Side-chain recognition between an antibody Fv and Doc toxin

The target was the death on curing protein (Doc toxin) from Cyclobacteriaceae: MEVRFSEWAKICLKEIYDHYSEEASPEKATEIVNKIIDRAETLDNYPDRGRVEDDLISLGKGHRYLQEYHYKIIYKVDSEIVIVTDIFSNYQKPTKKPKRNK

The starting binder was an antibody Fv: VH: QVQLVQSGAEVKKPGASVKVSCKGSGYDFDFPFLHWVRQAPGQRLEWIGEILTGLPYIKYNQKFKGRVTLTVDISASTAYMELSSLRSEDTAVYYCARAWFENGVSFFDIWGQGTLVTVSS VL: DVVMTQSPLSLPVTPGEPASISCRSSQSLVNDSGNTYLNWYLQKPGQSPQLLIYGASNRFSGVPDRFSGSGSGTDFTLKISRVEAEDVGVYYCMQSLELPYTFGQGTKVEIK

The site lay mainly on two helical stretches of the toxin, one bearing E7, K10, I11, L13, K14 and Y17, the other T30, V33, N34, I37 and D38. The strand from V3 to F5 and the loop residue K61 extended it. VH supplied most of the contacts, while VL reached E7 and K61. Antibody residues carry the prefix VH or VL and are numbered sequentially along each chain; residues without a prefix belong to the toxin.

Nothing was measured: the structures were computed, and every outcome was inferred from them. Each mutant was compared with the template, meaning the best design up to that point.

VH F101V, in CDR-H3, ranked lower than the starting template. Phenylalanine had rested against both I11 and K14, whereas valine reached only I11. The larger ring probably mattered because it could also cover the hydrocarbon stem of the lysine.

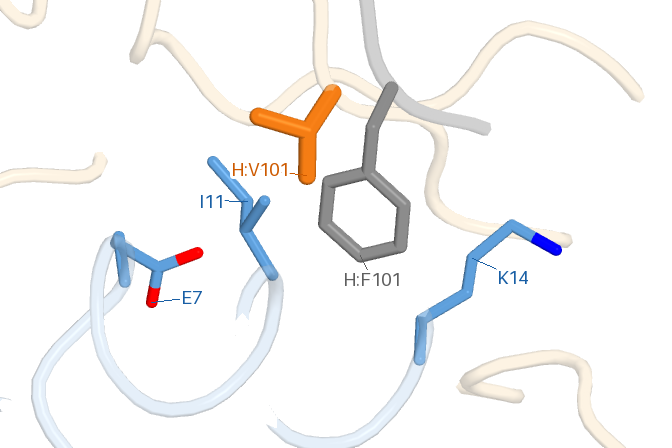
VH F101V beside E7, I11 and K14, with the old side chain in gray, the new one in orange and toxin residues in blue. In every panel, a dashed line is a polar contact in that particular model; the discussion ignores those that don't recur across predictions.

VL D32K, in CDR-L1, was predicted to destabilize the complex. The aspartate had formed a salt bridge with K61, and the mutant could not be placed reliably on the toxin. Repulsion between the lysines was a plausible cause.

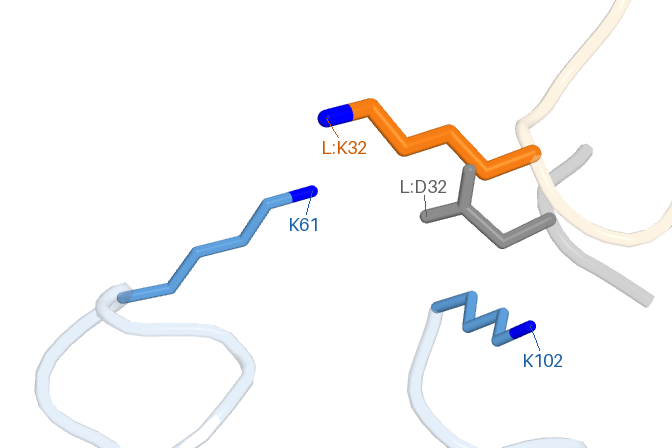
VL D32K with toxin residues K61 and K102.

VH P32N, in CDR-H1, gave a large predicted gain and became the template. Neither residue made a lasting contact with the toxin, but the interface shifted elsewhere. VH L55 met N34, VH F101 took over from VH Y57 against K10, and VH K59 moved its salt bridge from E2 to E41. Removing proline's backbone constraint may have let the loops settle differently, although no direct contact explained the gain.

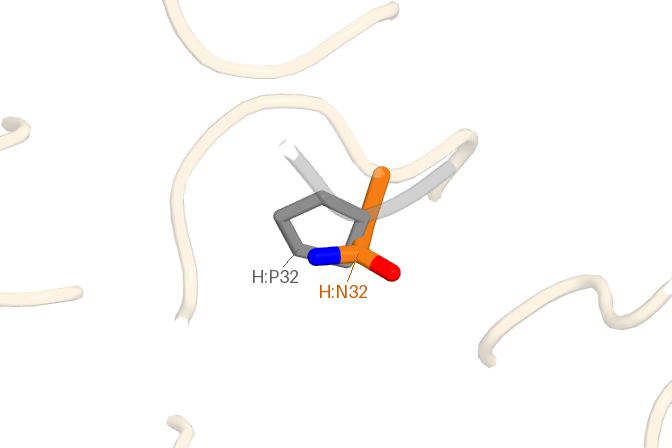
VH P32N, with no toxin residue near enough to be drawn.

VL L99Y, in CDR-L3, left the ranking about where it was. Tyrosine preserved the leucine's packing against R4 and added a hydrogen bond to K10. Such a bond may do little more than replace one to water, and leucine stayed.

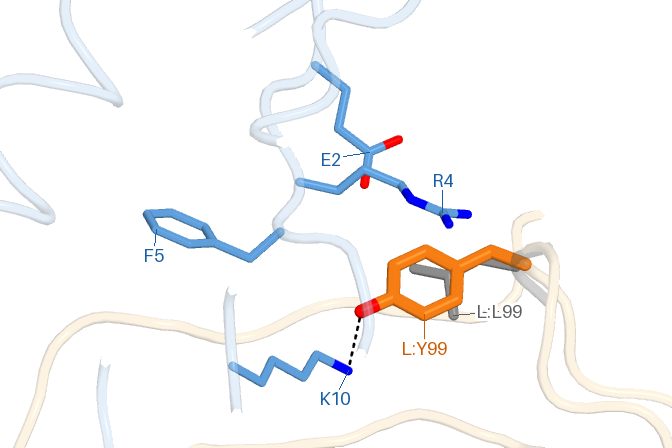
VL L99Y among toxin residues E2, R4, F5 and K10.

For VH S106K, in CDR-H3, the predicted effect was strongly negative. Serine had hydrogen-bonded to E7, and the lysine mutant yielded no dependable model of the complex. A positive charge might seem suited to glutamate, but VL Y37 and VL Y101 already pressed against E7, probably leaving little room for a long side chain.

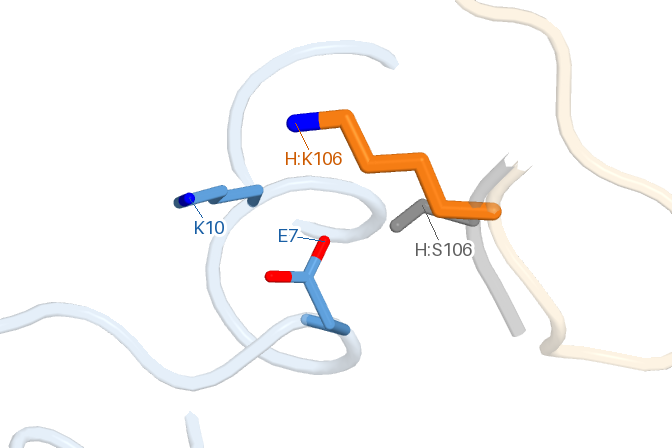
VH S106K with toxin residues E7 and K10.

VH P56R, in CDR-H2, ranked higher and was carried forward. Arginine lay against N34 as proline had, and added a backbone hydrogen bond to it and a salt bridge with D38. Elsewhere, VH Y57 lost a hydrogen bond to the F5 backbone, and VH K59 left R4. Either the new charge or the backbone NH, which proline lacks, could have accounted for the improvement.

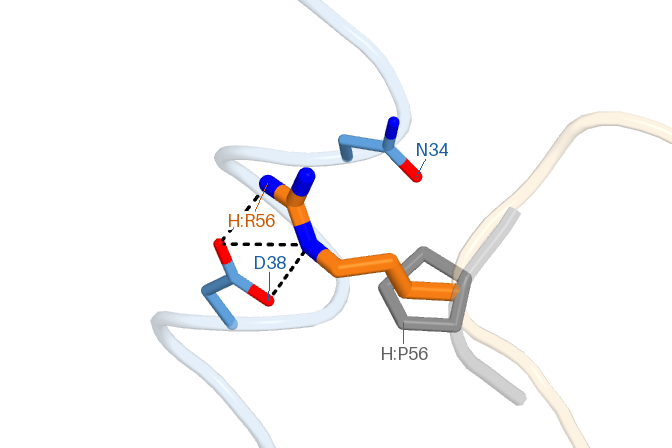
VH P56R beside toxin residues N34 and D38.

VL L99E was predicted to be neutral and was not kept. Glutamate retained the leucine's backbone hydrogen bond to R4 and formed a salt bridge with K10, amid some shifts in the VH contacts. K10 already had an acidic partner in VH E50, which may explain why neither glutamate nor tyrosine helped here.

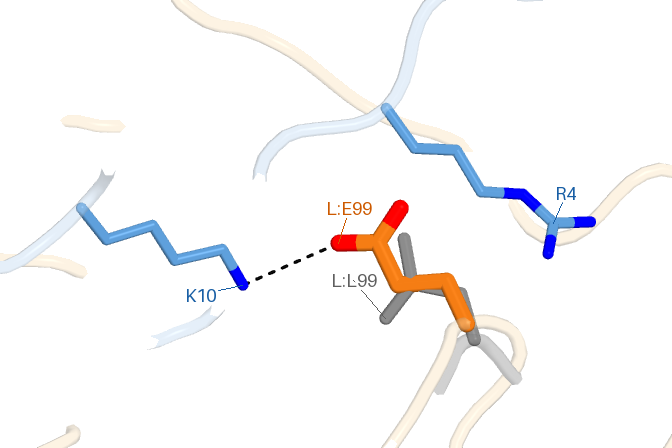
VL L99E with toxin residues R4 and K10.

VL D32E ranked level with the template, which retained aspartate. In this comparison the aspartate lay against K102, while glutamate formed a salt bridge with K76. Together with the lysine mutant, this suggested that the basic neighborhood preferred an acid but cared little about its length.

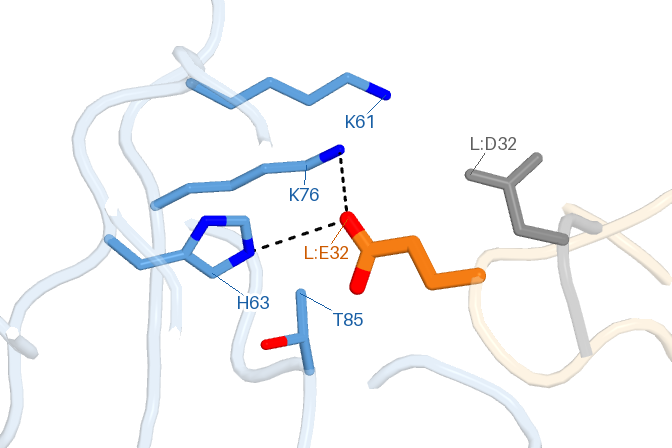
VL D32E near K61, H63, K76 and T85, with the old binder laid onto the new pose.

VH S106R ranked far worse. In place of the serine's hydrogen bond, arginine made a salt bridge with E7, but it also pressed against K10, bringing positive charges together. VH F31 meanwhile lost its packing against L13, K14 and V33. With both lysine and arginine, bulk and repulsion apparently outweighed any attraction to E7.

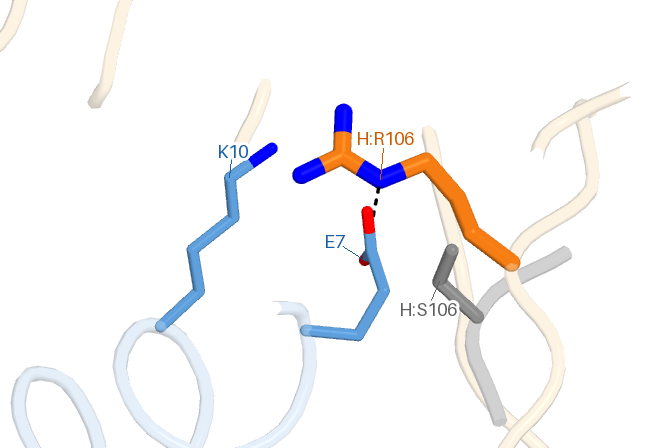
VH S106R with toxin residues E7 and K10.

VH R56E brought a large predicted loss. The packing and backbone hydrogen bond at N34 survived, but the salt bridge with D38 gave way to a close approach of negative charges. That repulsion was the likeliest explanation.

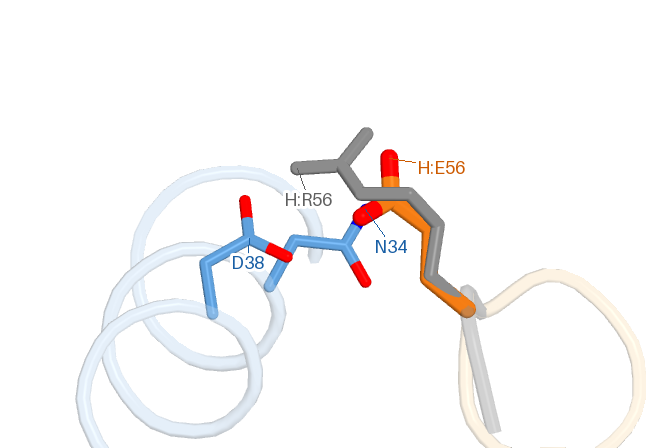
VH R56E beside toxin residues N34 and D38.

VL S33Y, in CDR-L1, made no appreciable difference to the ranking and was set aside. Serine had only grazed K99 and K102. Tyrosine settled against W8, but VL D32 lost contact with K102, so one contact may simply have offset the other.

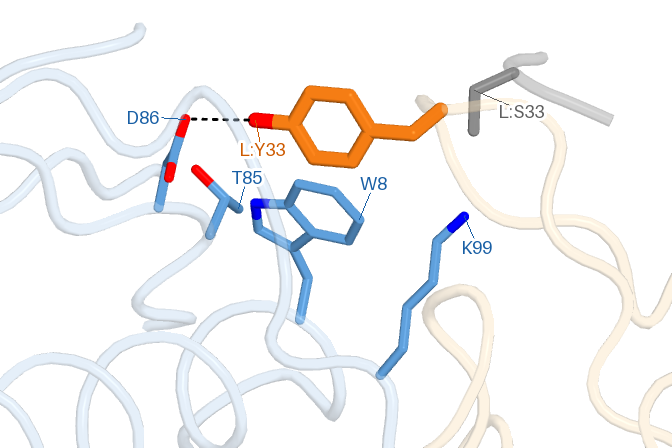
VL S33Y among toxin residues W8, T85, D86 and K99.

VH L55F, in CDR-H2, ranked about the same, and leucine remained. Leucine had covered T30 and V33, and the ring extended that coverage to Y17 and N34, while VH F31 lost contact with V33. The patch seemed to accept either hydrophobic residue without rewarding the larger one.

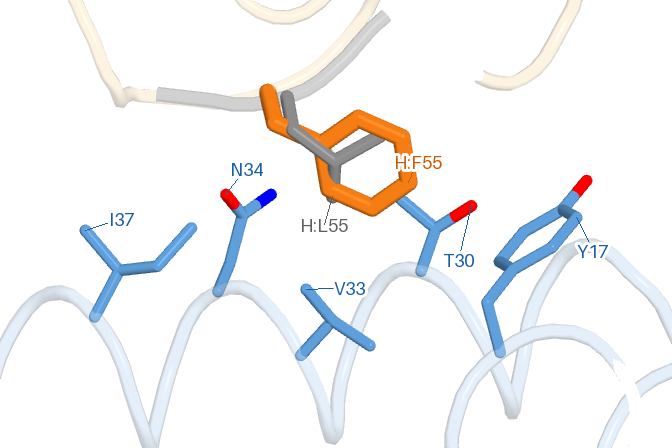
VH L55F with toxin residues Y17, T30, V33, N34 and I37.

VH F31G, in CDR-H1, was predicted to stabilize the complex and became the template. Phenylalanine had lain across L13, K14, Y17 and V33, whereas glycine merely brushed K14, Y17 and D18. Other residues filled in, however: VH N32 hydrogen-bonded to K14, VH L52 met L13 and VH L55 reached Y17, although VH F101 left K10. The ring may have kept its neighbors from the helix, or glycine may have allowed a more favorable loop shape.

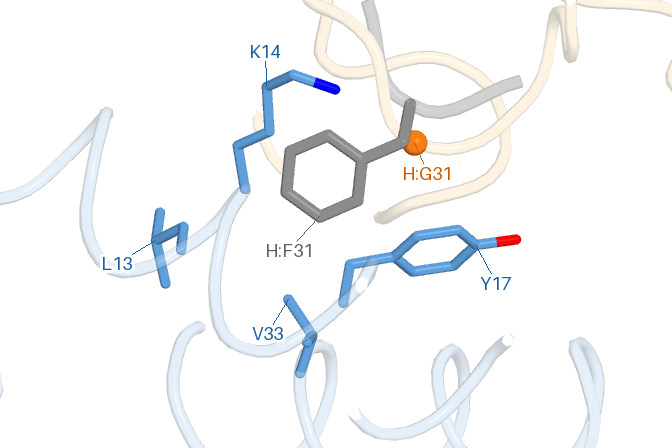
VH F31G with toxin residues L13, K14, Y17 and V33.

VL S33Y, repeated on this template, again had a neutral predicted effect and was not adopted. Serine's glancing contact with K99 was exchanged for equally faint ones with T85 and D86. VL D32 gained a salt bridge with K76, and VH L52 lost L13. The tyrosine's different partners on the two templates suggested that it had no well-defined pocket.

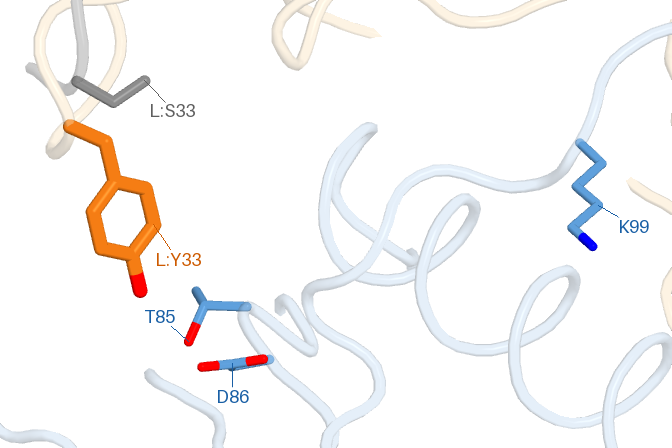
VL S33Y near toxin residues T85, D86 and K99.

VH R56L ranked on a par with the template, so arginine stayed. Leucine gave up the salt bridge with D38 but kept the packing and backbone hydrogen bond at N34. The earlier gain at this position therefore probably owed more to replacing proline than to adding a positive charge.

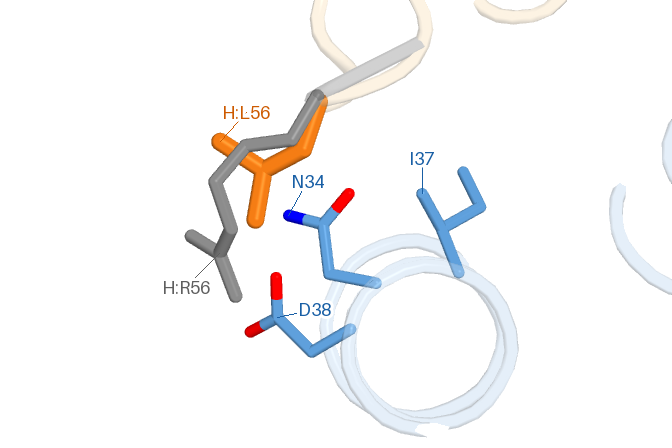
VH R56L beside toxin residues N34, I37 and D38.

VH L55Y was predicted to destabilize the complex severely. Leucine had nestled among Y17, T30 and V33, and no trustworthy arrangement emerged for tyrosine. Burying a hydroxyl there may have been costly. Phenylalanine, however, had been tolerated before the VH F31G swap, so a tighter fit in the newer template was also possible.

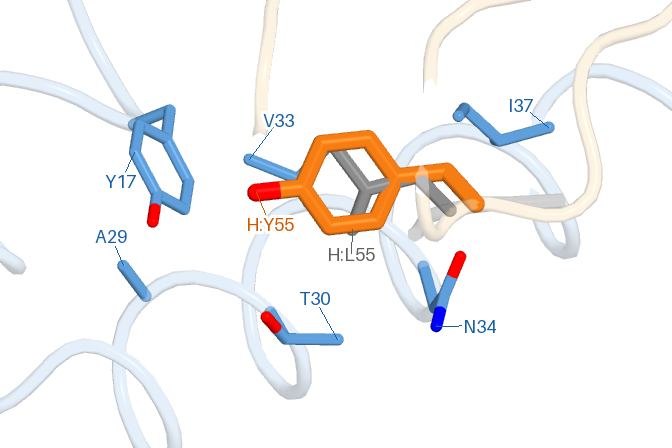
VH L55Y with toxin residues Y17, A29, T30, V33, N34 and I37.

VH L55R ranked far lower. Arginine kept the leucine's contacts with Y17, T30 and V33, and both it and VH D30 gained hydrogen bonds to Y17. Yet VH Y57 came away from K10, and VH F101 from K14. The new bonds presumably could not repay that lost packing and the cost of placing a charge on a largely nonpolar patch.

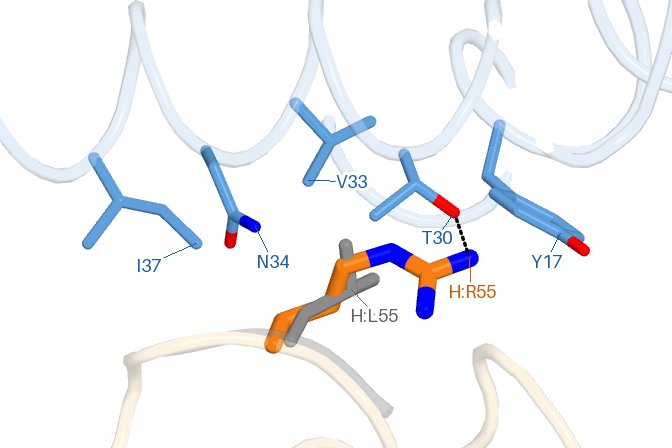
VH L55R with toxin residues Y17, T30, V33, N34 and I37.

VH D30T, in CDR-H1, produced neither a predicted gain nor a loss, and aspartate was retained. Threonine leaned on Y17, which aspartate had scarcely reached, but this apparently peripheral contact counted for little.

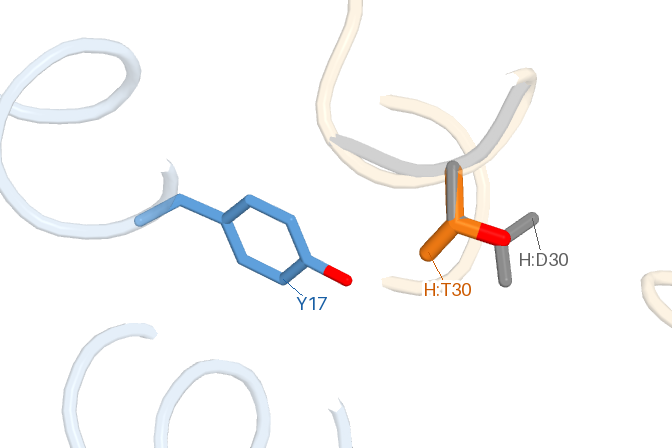
VH D30T beside toxin residue Y17.

The best design overall carried VH F31G, VH P32N and VH P56R, had a confidently predicted interface and ranked far better than the start: VH: QVQLVQSGAEVKKPGASVKVSCKGSGYDFDGNFLHWVRQAPGQRLEWIGEILTGLRYIKYNQKFKGRVTLTVDISASTAYMELSSLRSEDTAVYYCARAWFENGVSFFDIWGQGTLVTVSS VL: DVVMTQSPLSLPVTPGEPASISCRSSQSLVNDSGNTYLNWYLQKPGQSPQLLIYGASNRFSGVPDRFSGSGSGTDFTLKISRVEAEDVGVYYCMQSLELPYTFGQGTKVEIK

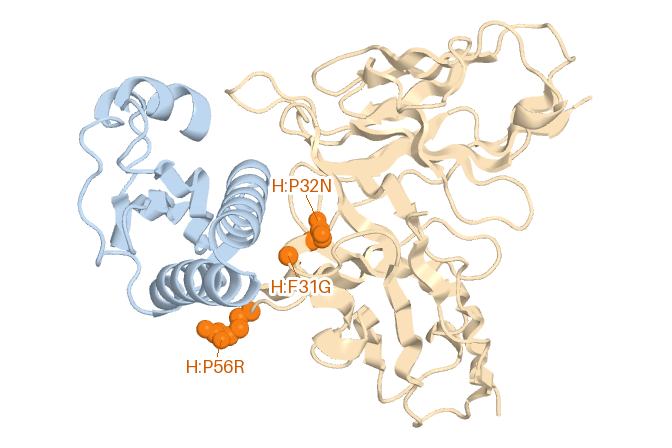
The whole final complex, with the toxin in pale blue, the Fv in pale orange and the side chains that differ from the start as orange spheres.

The predictions favored a binder that covered the toxin's helices with nonpolar side chains of suitable size: an aromatic ring at VH 101 across I11 and K14, and leucine at VH 55 against Y17, T30 and V33. They also favored a small hydrogen-bonding serine at VH 106 facing E7, and an acid at VL 32 near the toxin's lysines. Around these, VH E50 and VH K59 formed salt bridges with K10 and E41, while VH F33, VH L52, VH Y57, VH W100, VL Y37 and VL Y101 supplied packing, although none of these was varied.

In the loops, the predictions preferred glycine at VH 31, asparagine at VH 32 and a residue at VH 56, such as arginine or leucine, whose backbone could bond to N34. They disfavored proline at VH 32 or VH 56, an acid facing D38, long basic side chains at VH 106, lysine at VL 32, and tyrosine or arginine at VH 55. Extra contacts from VH 30, VL 33 or VL 99 brought no predicted benefit.